The surface covered by the nanobody in this study was made of helices and their neighbouring loops, with hydrophobic side chains set among polar and charged ones. It belonged to a helix-turn-helix family protein from Burkholderiaceae.

The target sequence was: MSVLVRDFGAAVRRLREASGWSQEQLAEHAGLNRSYVGEIERGSAIASIVTLDKLARAFNVPIERLLSHPSDGLSLATRPHSAFADPASPL

The starting nanobody (VHH) was: EVQLVESGGGLVQAGGSLRLSCAASGSTVSGKIAGWYRQAPGKQRVVVASIFPGDVTRYSNSVKGRFTISRDNAKNTVYLQMNSLKPEDTAVYYCWLLPNLWDLYWGQGTQVTVSS

Computed backbone of the complex, before any changes:
């Protein structure tokens, strides 16, 4: 499983939680299968371009924001400056 | 350095209103994802309101119809208007900002206490 796929899944999960949605609600808003949403978030499936468009529309963010990965390629779990790794982080 | 400073908390009687402010520096709030969460003593954090690009807003079920999130891009500030307050709304409220999908910032929090 590539670092990119895992990091994308983490970003989708972050957006879903910021929206106050369950995985089921995200699936409903995006027109995606519920189990597929879970696979994407875990990094178990590679999202298609169509899936990216559906997610971008559901979150009301430009698609390029979903495609913008950190230039150094480090995963969210291993980035020393990422608030996501901080136990005190609200999300 | 991104900094968020919350203000506007305090003691209010049930049924009252408060407006929380979150002044940001080091990053703009325009076009970015921001929101509020709250934490009561001994409880887990709960995201209560979020604002997305295009000013699309989302709320938890417990605050829908009572709370309104907004922002003023010229003042670089995010607001939470809290109406019809209840004792269960008592918590420390934290503003947060997601300037990109990979970094999350939050403020020091402001106490809201709702008396019956």
């Amino acid at each position: 499983m590539s670092v990119l796929v895992r990091d994308f899944g983490a970003a989708v999960r972050r957006l879903r939680e910021a929206s106050g949605w369950s995985q089921e609600q995200l699936a409903e808003h995006a027109g995606l299968n519920r189990s597929y949403v879970g696979e994407i978030e875990r990094g178990s499936a590679i999202a298609s371009i169509v899936t990216l468009d559906k997610l971008a529309r559901a979150f009301n963010v430009p698609i390029e924001r979903l495609l913008s990965h950190p230039s150094d390629g480090l995963s969210l779990a291993t980035r020393p400056h990422s608030a996501f790794a901080d136990p005190a982080s609200p999300l | 350095e991104v900094q968020l400073v919350e203000s506007g908390g305090g003691l209010v009687q049930a049924g009252g209103s408060l407006r929380l402010s979150c002044a940001a520096s080091g990053s703009t709030v325009s076009g970015k994802i921001a929101g509020w969460y709250r934490q009561a003593p001994g409880k887990q954090r709960v995201v209560v309101a979020s604002i997305f690009p295009g000013d699309v807003t989302r709320y938890s079920n417990s605050v829908k119809g009572r709370f309104t999130i907004s922002r003023d891009n010229a003042k670089n500030t995010v607001y939470l208007q809290m109406n019809s307050l209840k004792p269960e709304d008592t918590a420390v409220y934290y503003c947060w900002l997601l300037p990109n999908l990979w970094d999350l910032y939050w403020g020091q929090g402001t106490q809201v206490t709702v008396s019956s």

Residues are numbered sequentially along each chain, not by an antibody scheme. Every structure and outcome here was predicted by computer, and none was measured. Each variant was made from the running best and compared with it.

The first variant combined L101->V and W102->H in CDR3, and was predicted to be strongly stabilizing for binding. The starting nanobody could not be placed reliably on the target. Now V101 rested against target A11, L15 and R65, with a backbone hydrogen bond to R14. H102 lay along target S68, H69, P70 and L76, hydrogen-bonding to S68 and, through its backbone, to R14 and R79. Smaller side chains may have let the loop settle, though neither mutation could be credited alone. This became the running best.

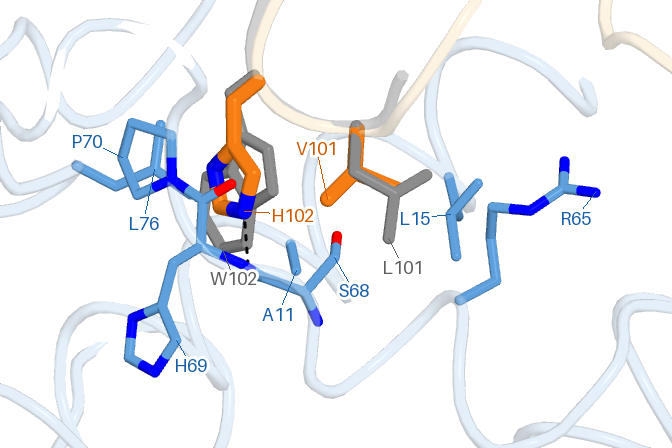
L101->V and W102->H, with old side chains in gray, new ones in orange, and target residues including A11, L15, S68 and P70 in blue. Each close-up shows one of several predicted models, with close polar atoms joined by dashes; the discussion ignores those that don't recur across predictions.

The W96->Y variant, modelled in complex with the target, seemed a weaker binder. This CDR3 tryptophan had touched target A18 and L91. Tyrosine kept A18, hydrogen-bonded to its backbone and met target F84, but binder Y37 and R45 lost contacts near the target's C-terminus. The added hydrogen bond apparently did not repay the loss of the larger ring, and W96 stayed.

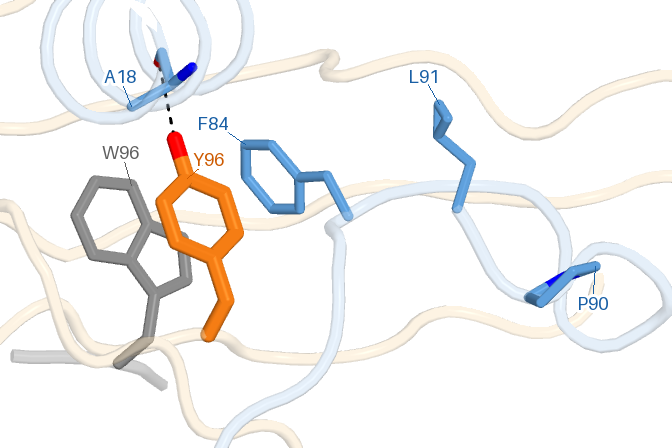
W96->Y with target A18, F84, P90 and L91.

H102->N gave a predicted loss of affinity. Asparagine kept the hydrogen bond to the backbone of target S68 and the contact with P70, but gave up the rest of histidine's network, including the packing against H69 and L76. A small amide can mimic some of an imidazole's hydrogen bonding, but probably covered this loop less well. H102 was retained.

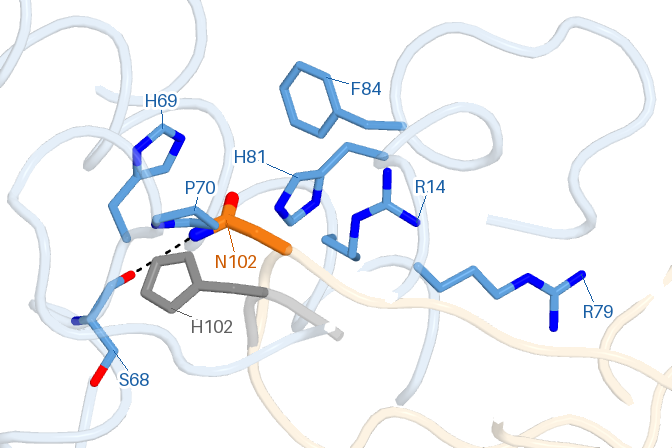
H102->N with target residues including R14, S68, H69 and P70.

L104->P, further along CDR3, was computed to stabilize binding. Leucine had leaned on target P90 and L91, whereas proline lay against R14 and F84. Binder D103 gained a hydrogen bond to the backbone of target S71, while framework Y37 and R45 lost contacts with the target's tail. Proline restricts the backbone and may have held CDR3 in a shape suited to the helix bearing R14. The mutation joined the running best.

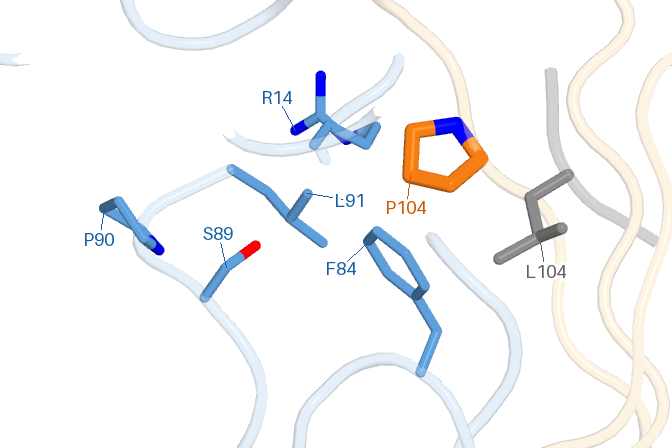
L104->P with target R14, F84, S89, P90 and L91.

Pairing F52->L in CDR2 with the reversion P104->L produced what looked, in the model, like a far weaker binder. F52 had covered target A18, S19, F59 and V61, and P104 had met R14 and F84; now no dependable binding arrangement emerged. Because an earlier running best had docked with L104 and differed only at position 52, the collapse pointed to F52->L. Leucine probably could not span the patch as the flat ring did. Neither mutation was kept.

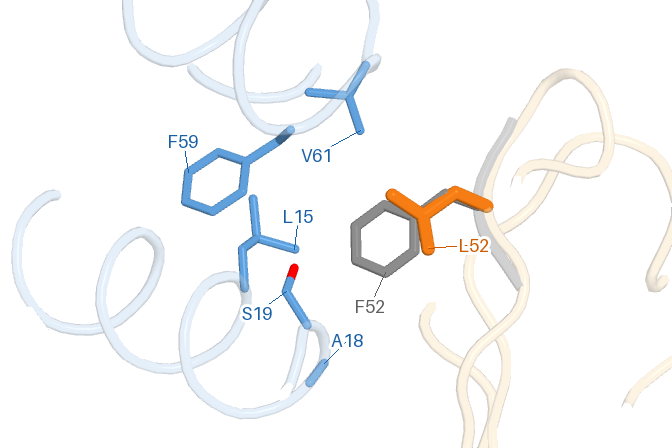
F52->L, laid onto the earlier design's pose, with target L15, A18, S19, F59 and V61.

G31->N in CDR1, G54->D in CDR2 and D103->Q in CDR3 together brought a predicted affinity gain. Position 31 kept its backbone hydrogen bond to target R65, position 54 still only grazed target N60, and Q103 let go of target S71 without finding a steady partner. The nanobody shifted, bringing its P53 against target P62 and taking its H102 off target H69. These contacts did not clearly explain the gain. All three mutations were carried forward.

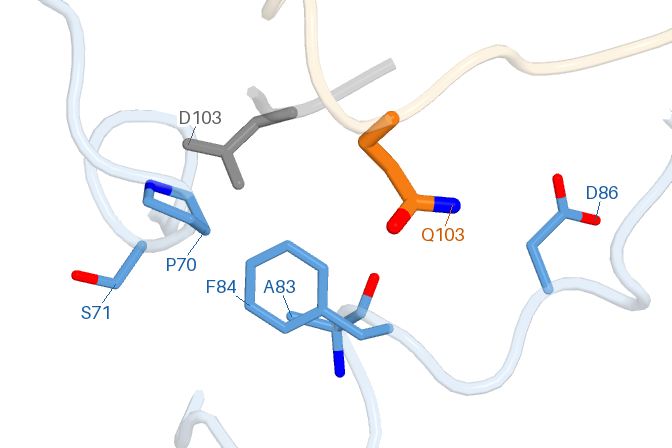
D103->Q with target P70, S71, A83, F84 and D86.

For V56->N in CDR2 with V101->W and H102->Y, the computed verdict was strongly destabilizing for binding. W101 reached target V61, R65 and L66 but lost valine's hold on A11 and R14. Y102 spread over more of the target than histidine had, while N56 nearly let go of target N60. The nanobody moved, and its I33, F52 and P53 lost contacts along target F59 to V61. The bulkier CDR3 may have levered the other loops away. The running best was unchanged.

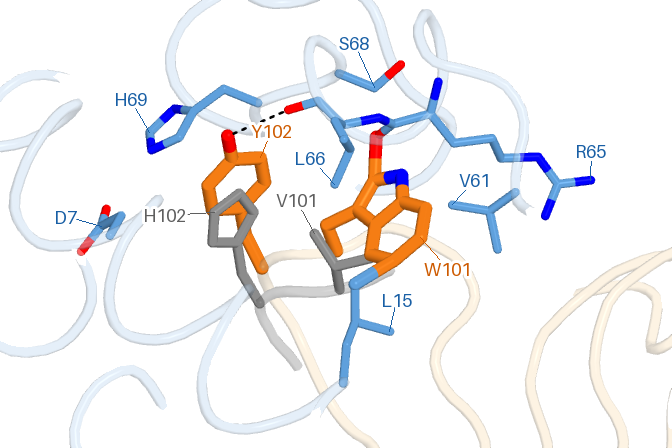
V101->W and H102->Y with target residues including D7, L15, R65 and L66.

The variant carrying P53->K, D54->T and V101->T was modelled as a much weaker binder. P53 had sat against target V61 and P62 with a backbone hydrogen bond to N60, which D54 only brushed, and V101 had covered target A11 and L15. Afterwards no convincing complex formed. Losing proline's rigidity or putting a hydroxyl on a nonpolar patch could each have been responsible. The variant was dropped.

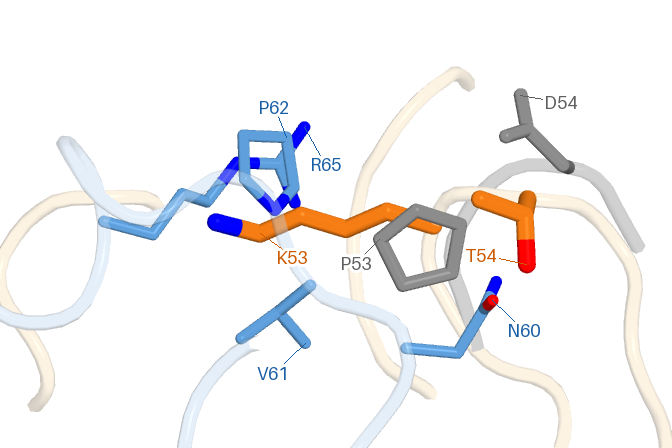
P53->K and D54->T, superimposed on the earlier design's pose, with target N60, V61, P62 and R65.

S50->P with P53->I, both in CDR2, led to a large loss of predicted affinity. S50 had hydrogen-bonded to the backbone of target A18, and P53 had fitted against target N60 to P62, but the variant had no trustworthy placement. Proline lacks serine's hydroxyl, and adding one proline while removing another may also have reshaped the loop. Both mutations were discarded.

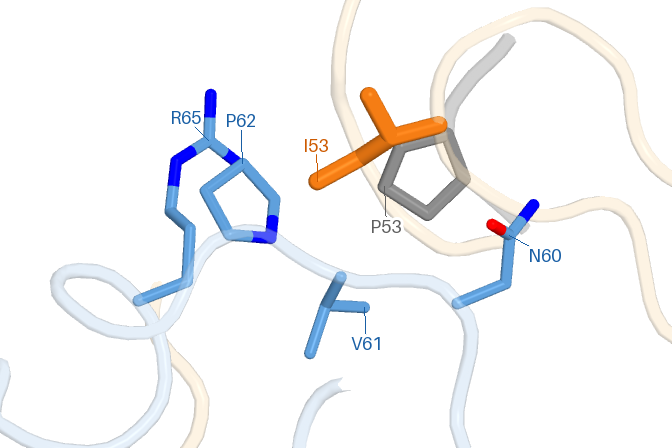
P53->I with target N60, V61, P62 and R65.

D54->E and R58->K, also in CDR2, were predicted to destabilize binding. E54 lost only a faint touch on target N60. Binder R58 had stretched across target S19, W21 and F59, hydrogen-bonding to S19 and to the backbones of A58 and F59, whereas lysine held only S19. Both charges were preserved, so the likelier cost was arginine's flat guanidinium group, which can stack and donate several hydrogen bonds at once. The mutations were not tested apart, and neither was adopted.

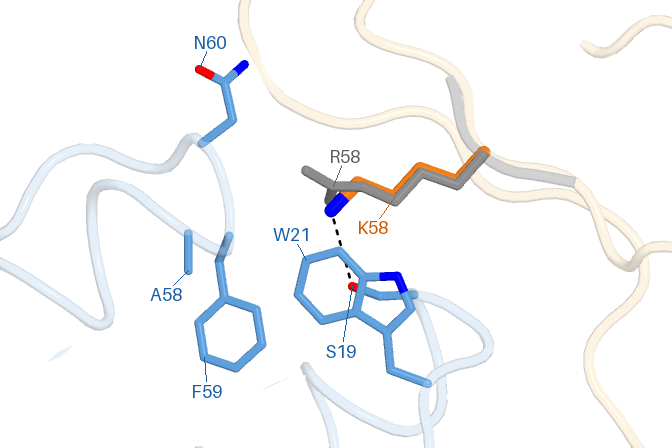
R58->K with target S19, W21, A58, F59 and N60.

With F52->L and W96->F, the modelled nanobody appeared to bind far more weakly. Both original rings had touched target A18, and with smaller side chains the complex could no longer be predicted with confidence. This matched the earlier result for leucine at 52 and left the effect of F96 unknown. The running best stood.

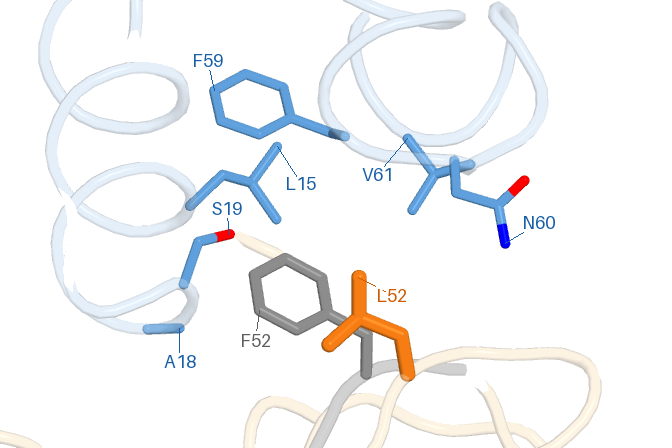
F52->L with target residues including A18, S19, F59 and V61.

N100->D in CDR3 left predicted affinity about level. Asparagine had hydrogen-bonded to the backbone of target H69, while aspartate, similar in shape but charged, merely skimmed target S68. That bond seemingly contributed little, or its loss was offset. N100 remained in the running best.

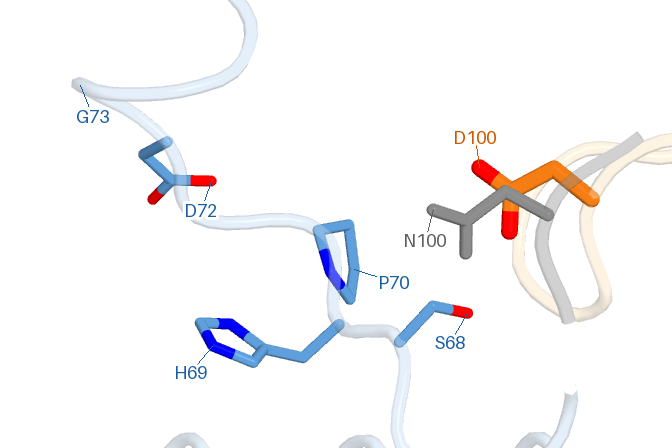
N100->D with target S68, H69, P70, D72 and G73.

P53->G with V56->T was computed to be severely destabilizing for binding. Proline and valine had together covered target N60 to P62, and without them the nanobody found no reliable position. Glycine removes the ring and frees the backbone, while threonine swaps a methyl for a hydroxyl, so either could have loosened CDR2. Neither was carried forward.

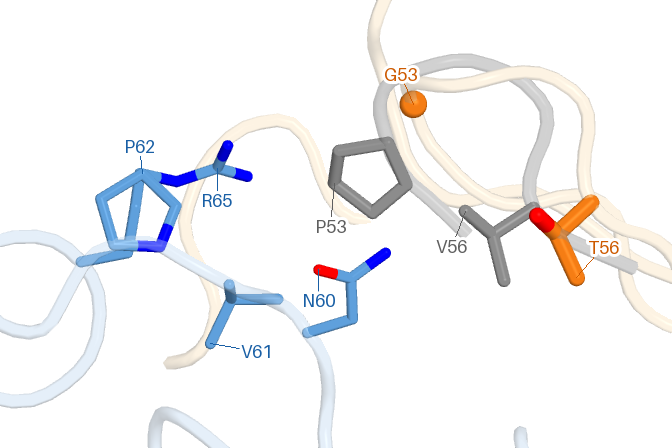
P53->G and V56->T with target N60, V61, P62 and R65.

I33->M, F52->Y and L98->W, one in each CDR, made a seemingly much weaker binder in the model. I33 had contacted target V61, F52 the patch around target F59, and L98 target R14. The variant's placement was too uncertain to show new contacts. Each replacement was longer or bulkier, so crowding was a plausible cause. The variant was set aside.

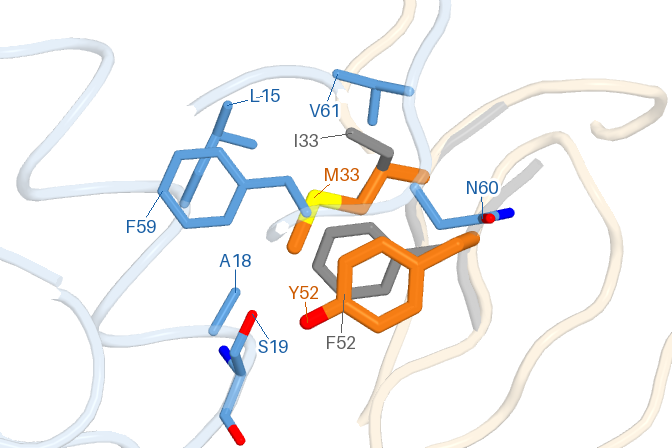
F52->Y and I33->M, overlaid on the earlier design's pose, with target residues including L15, A18, F59 and V61.

K32->E in CDR1, with F52->M and D54->T, lowered predicted affinity. Where the old residues had made only glancing contact, E32 formed a salt bridge with target R65 and T54 a hydrogen bond to target N60. M52, however, scarcely reached the patch that phenylalanine had covered. The nanobody shifted, gaining contacts with target P90 and A11, but its V47 left target A18 and its P53 lost the bond to N60. The new polar links apparently could not make up for looser packing, so the running best was kept.

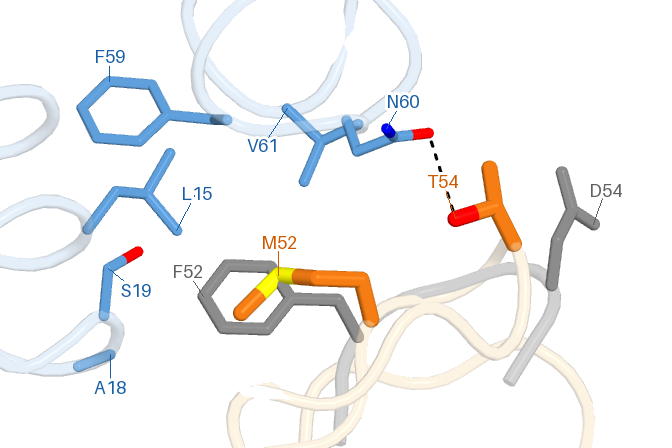
F52->M and D54->T with target residues including S19, F59, N60 and V61.

The prediction for F52->K, P53->T and R58->Y was a sharp destabilization of binding. The original CDR2 residues had jointly bridged the target's segments around S19 and F59, and no credible complex remained. A charge on the largely nonpolar patch under position 52, a looser backbone and the loss of arginine's hydrogen bonds were all possible causes. None of the mutations was retained.

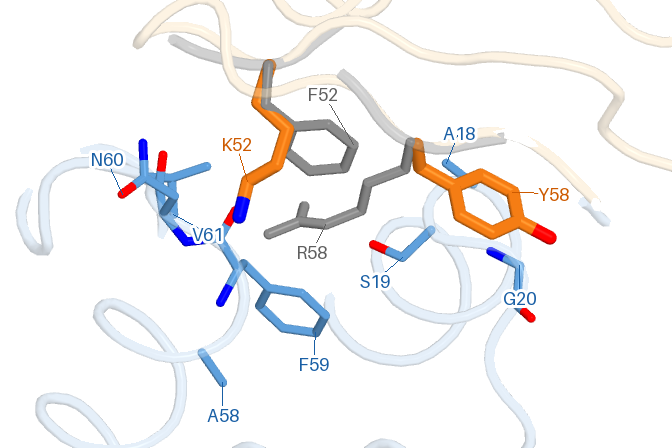
F52->K and R58->Y, laid onto the earlier design's pose, with target residues including A18, S19, A58 and F59.

The N31->D, H102->W and Q103->D variant was modelled as a far weaker binder. D31 lost the backbone hydrogen bond to target R65, and D103 only grazed target P70. W102 reached beyond histidine's footprint to target residues such as L4, F8 and L66, trading the hydrogen bond to the S68 backbone for one to that of R65. Meanwhile the nanobody moved, pulling its I33 off target V61 and its F52 off target F59 and V61. As in the variant containing Y102, a larger ring may have gained local contact at the expense of the other loops. The variant was not kept.

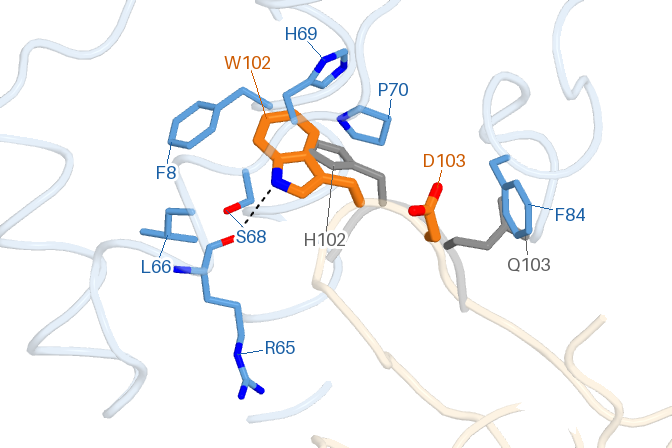
H102->W and Q103->D with target residues including F8, R65, L66 and P70.

The best design overall carried G31->N, G54->D, L101->V, W102->H, D103->Q and L104->P. It was predicted to bind far better than the start, with a confidently modelled interface.

Its sequence was: EVQLVESGGGLVQAGGSLRLSCAASGSTVSNKIAGWYRQAPGKQRVVVASIFPDDVTRYSNSVKGRFTISRDNAKNTVYLQMNSLKPEDTAVYYCWLLPNVHQPYWGQGTQVTVSS

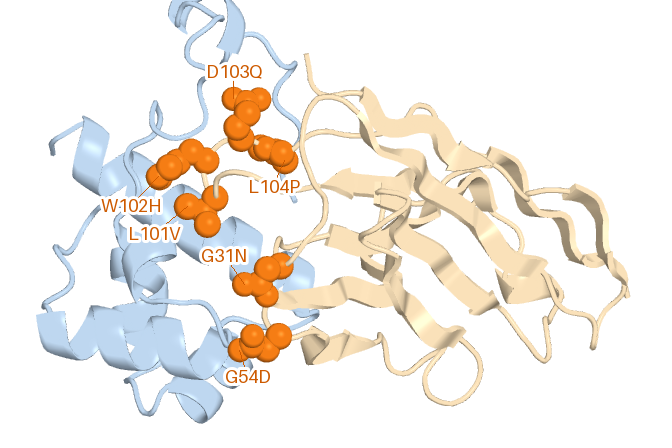
The whole final complex, with the target in pale blue, the binder in pale orange and side chains that differ from the start as orange spheres.

The predictions favored a binder that held two neighbouring areas of this target at once. In CDR2, they preferred phenylalanine at 52 over target A18, S19, F59 and V61, proline at 53 against target N60 to P62, and arginine at 58 reaching target S19, W21 and the backbones of A58 and F59. The evidence for 53 and 58 came only from combined mutations. Binder I33, V47, S50 and V56 supported this area.

In CDR3, the predictions favored tryptophan at 96 on target A18, a compact nonpolar valine at 101 on target A11 and L15, histidine at 102 by target D7, S68 and P70, and proline at 104 against target R14. Position 100 tolerated aspartate, and positions 54 and 103 needed little direct contact. The changes to avoid, by these predictions, were replacing F52 or P53, shrinking W96 or H102, and adding bulk at 101 and 102. Extra hydrogen bonds, a salt bridge or wider local packing brought no predicted benefit in variants where CDR2 slipped from its patch.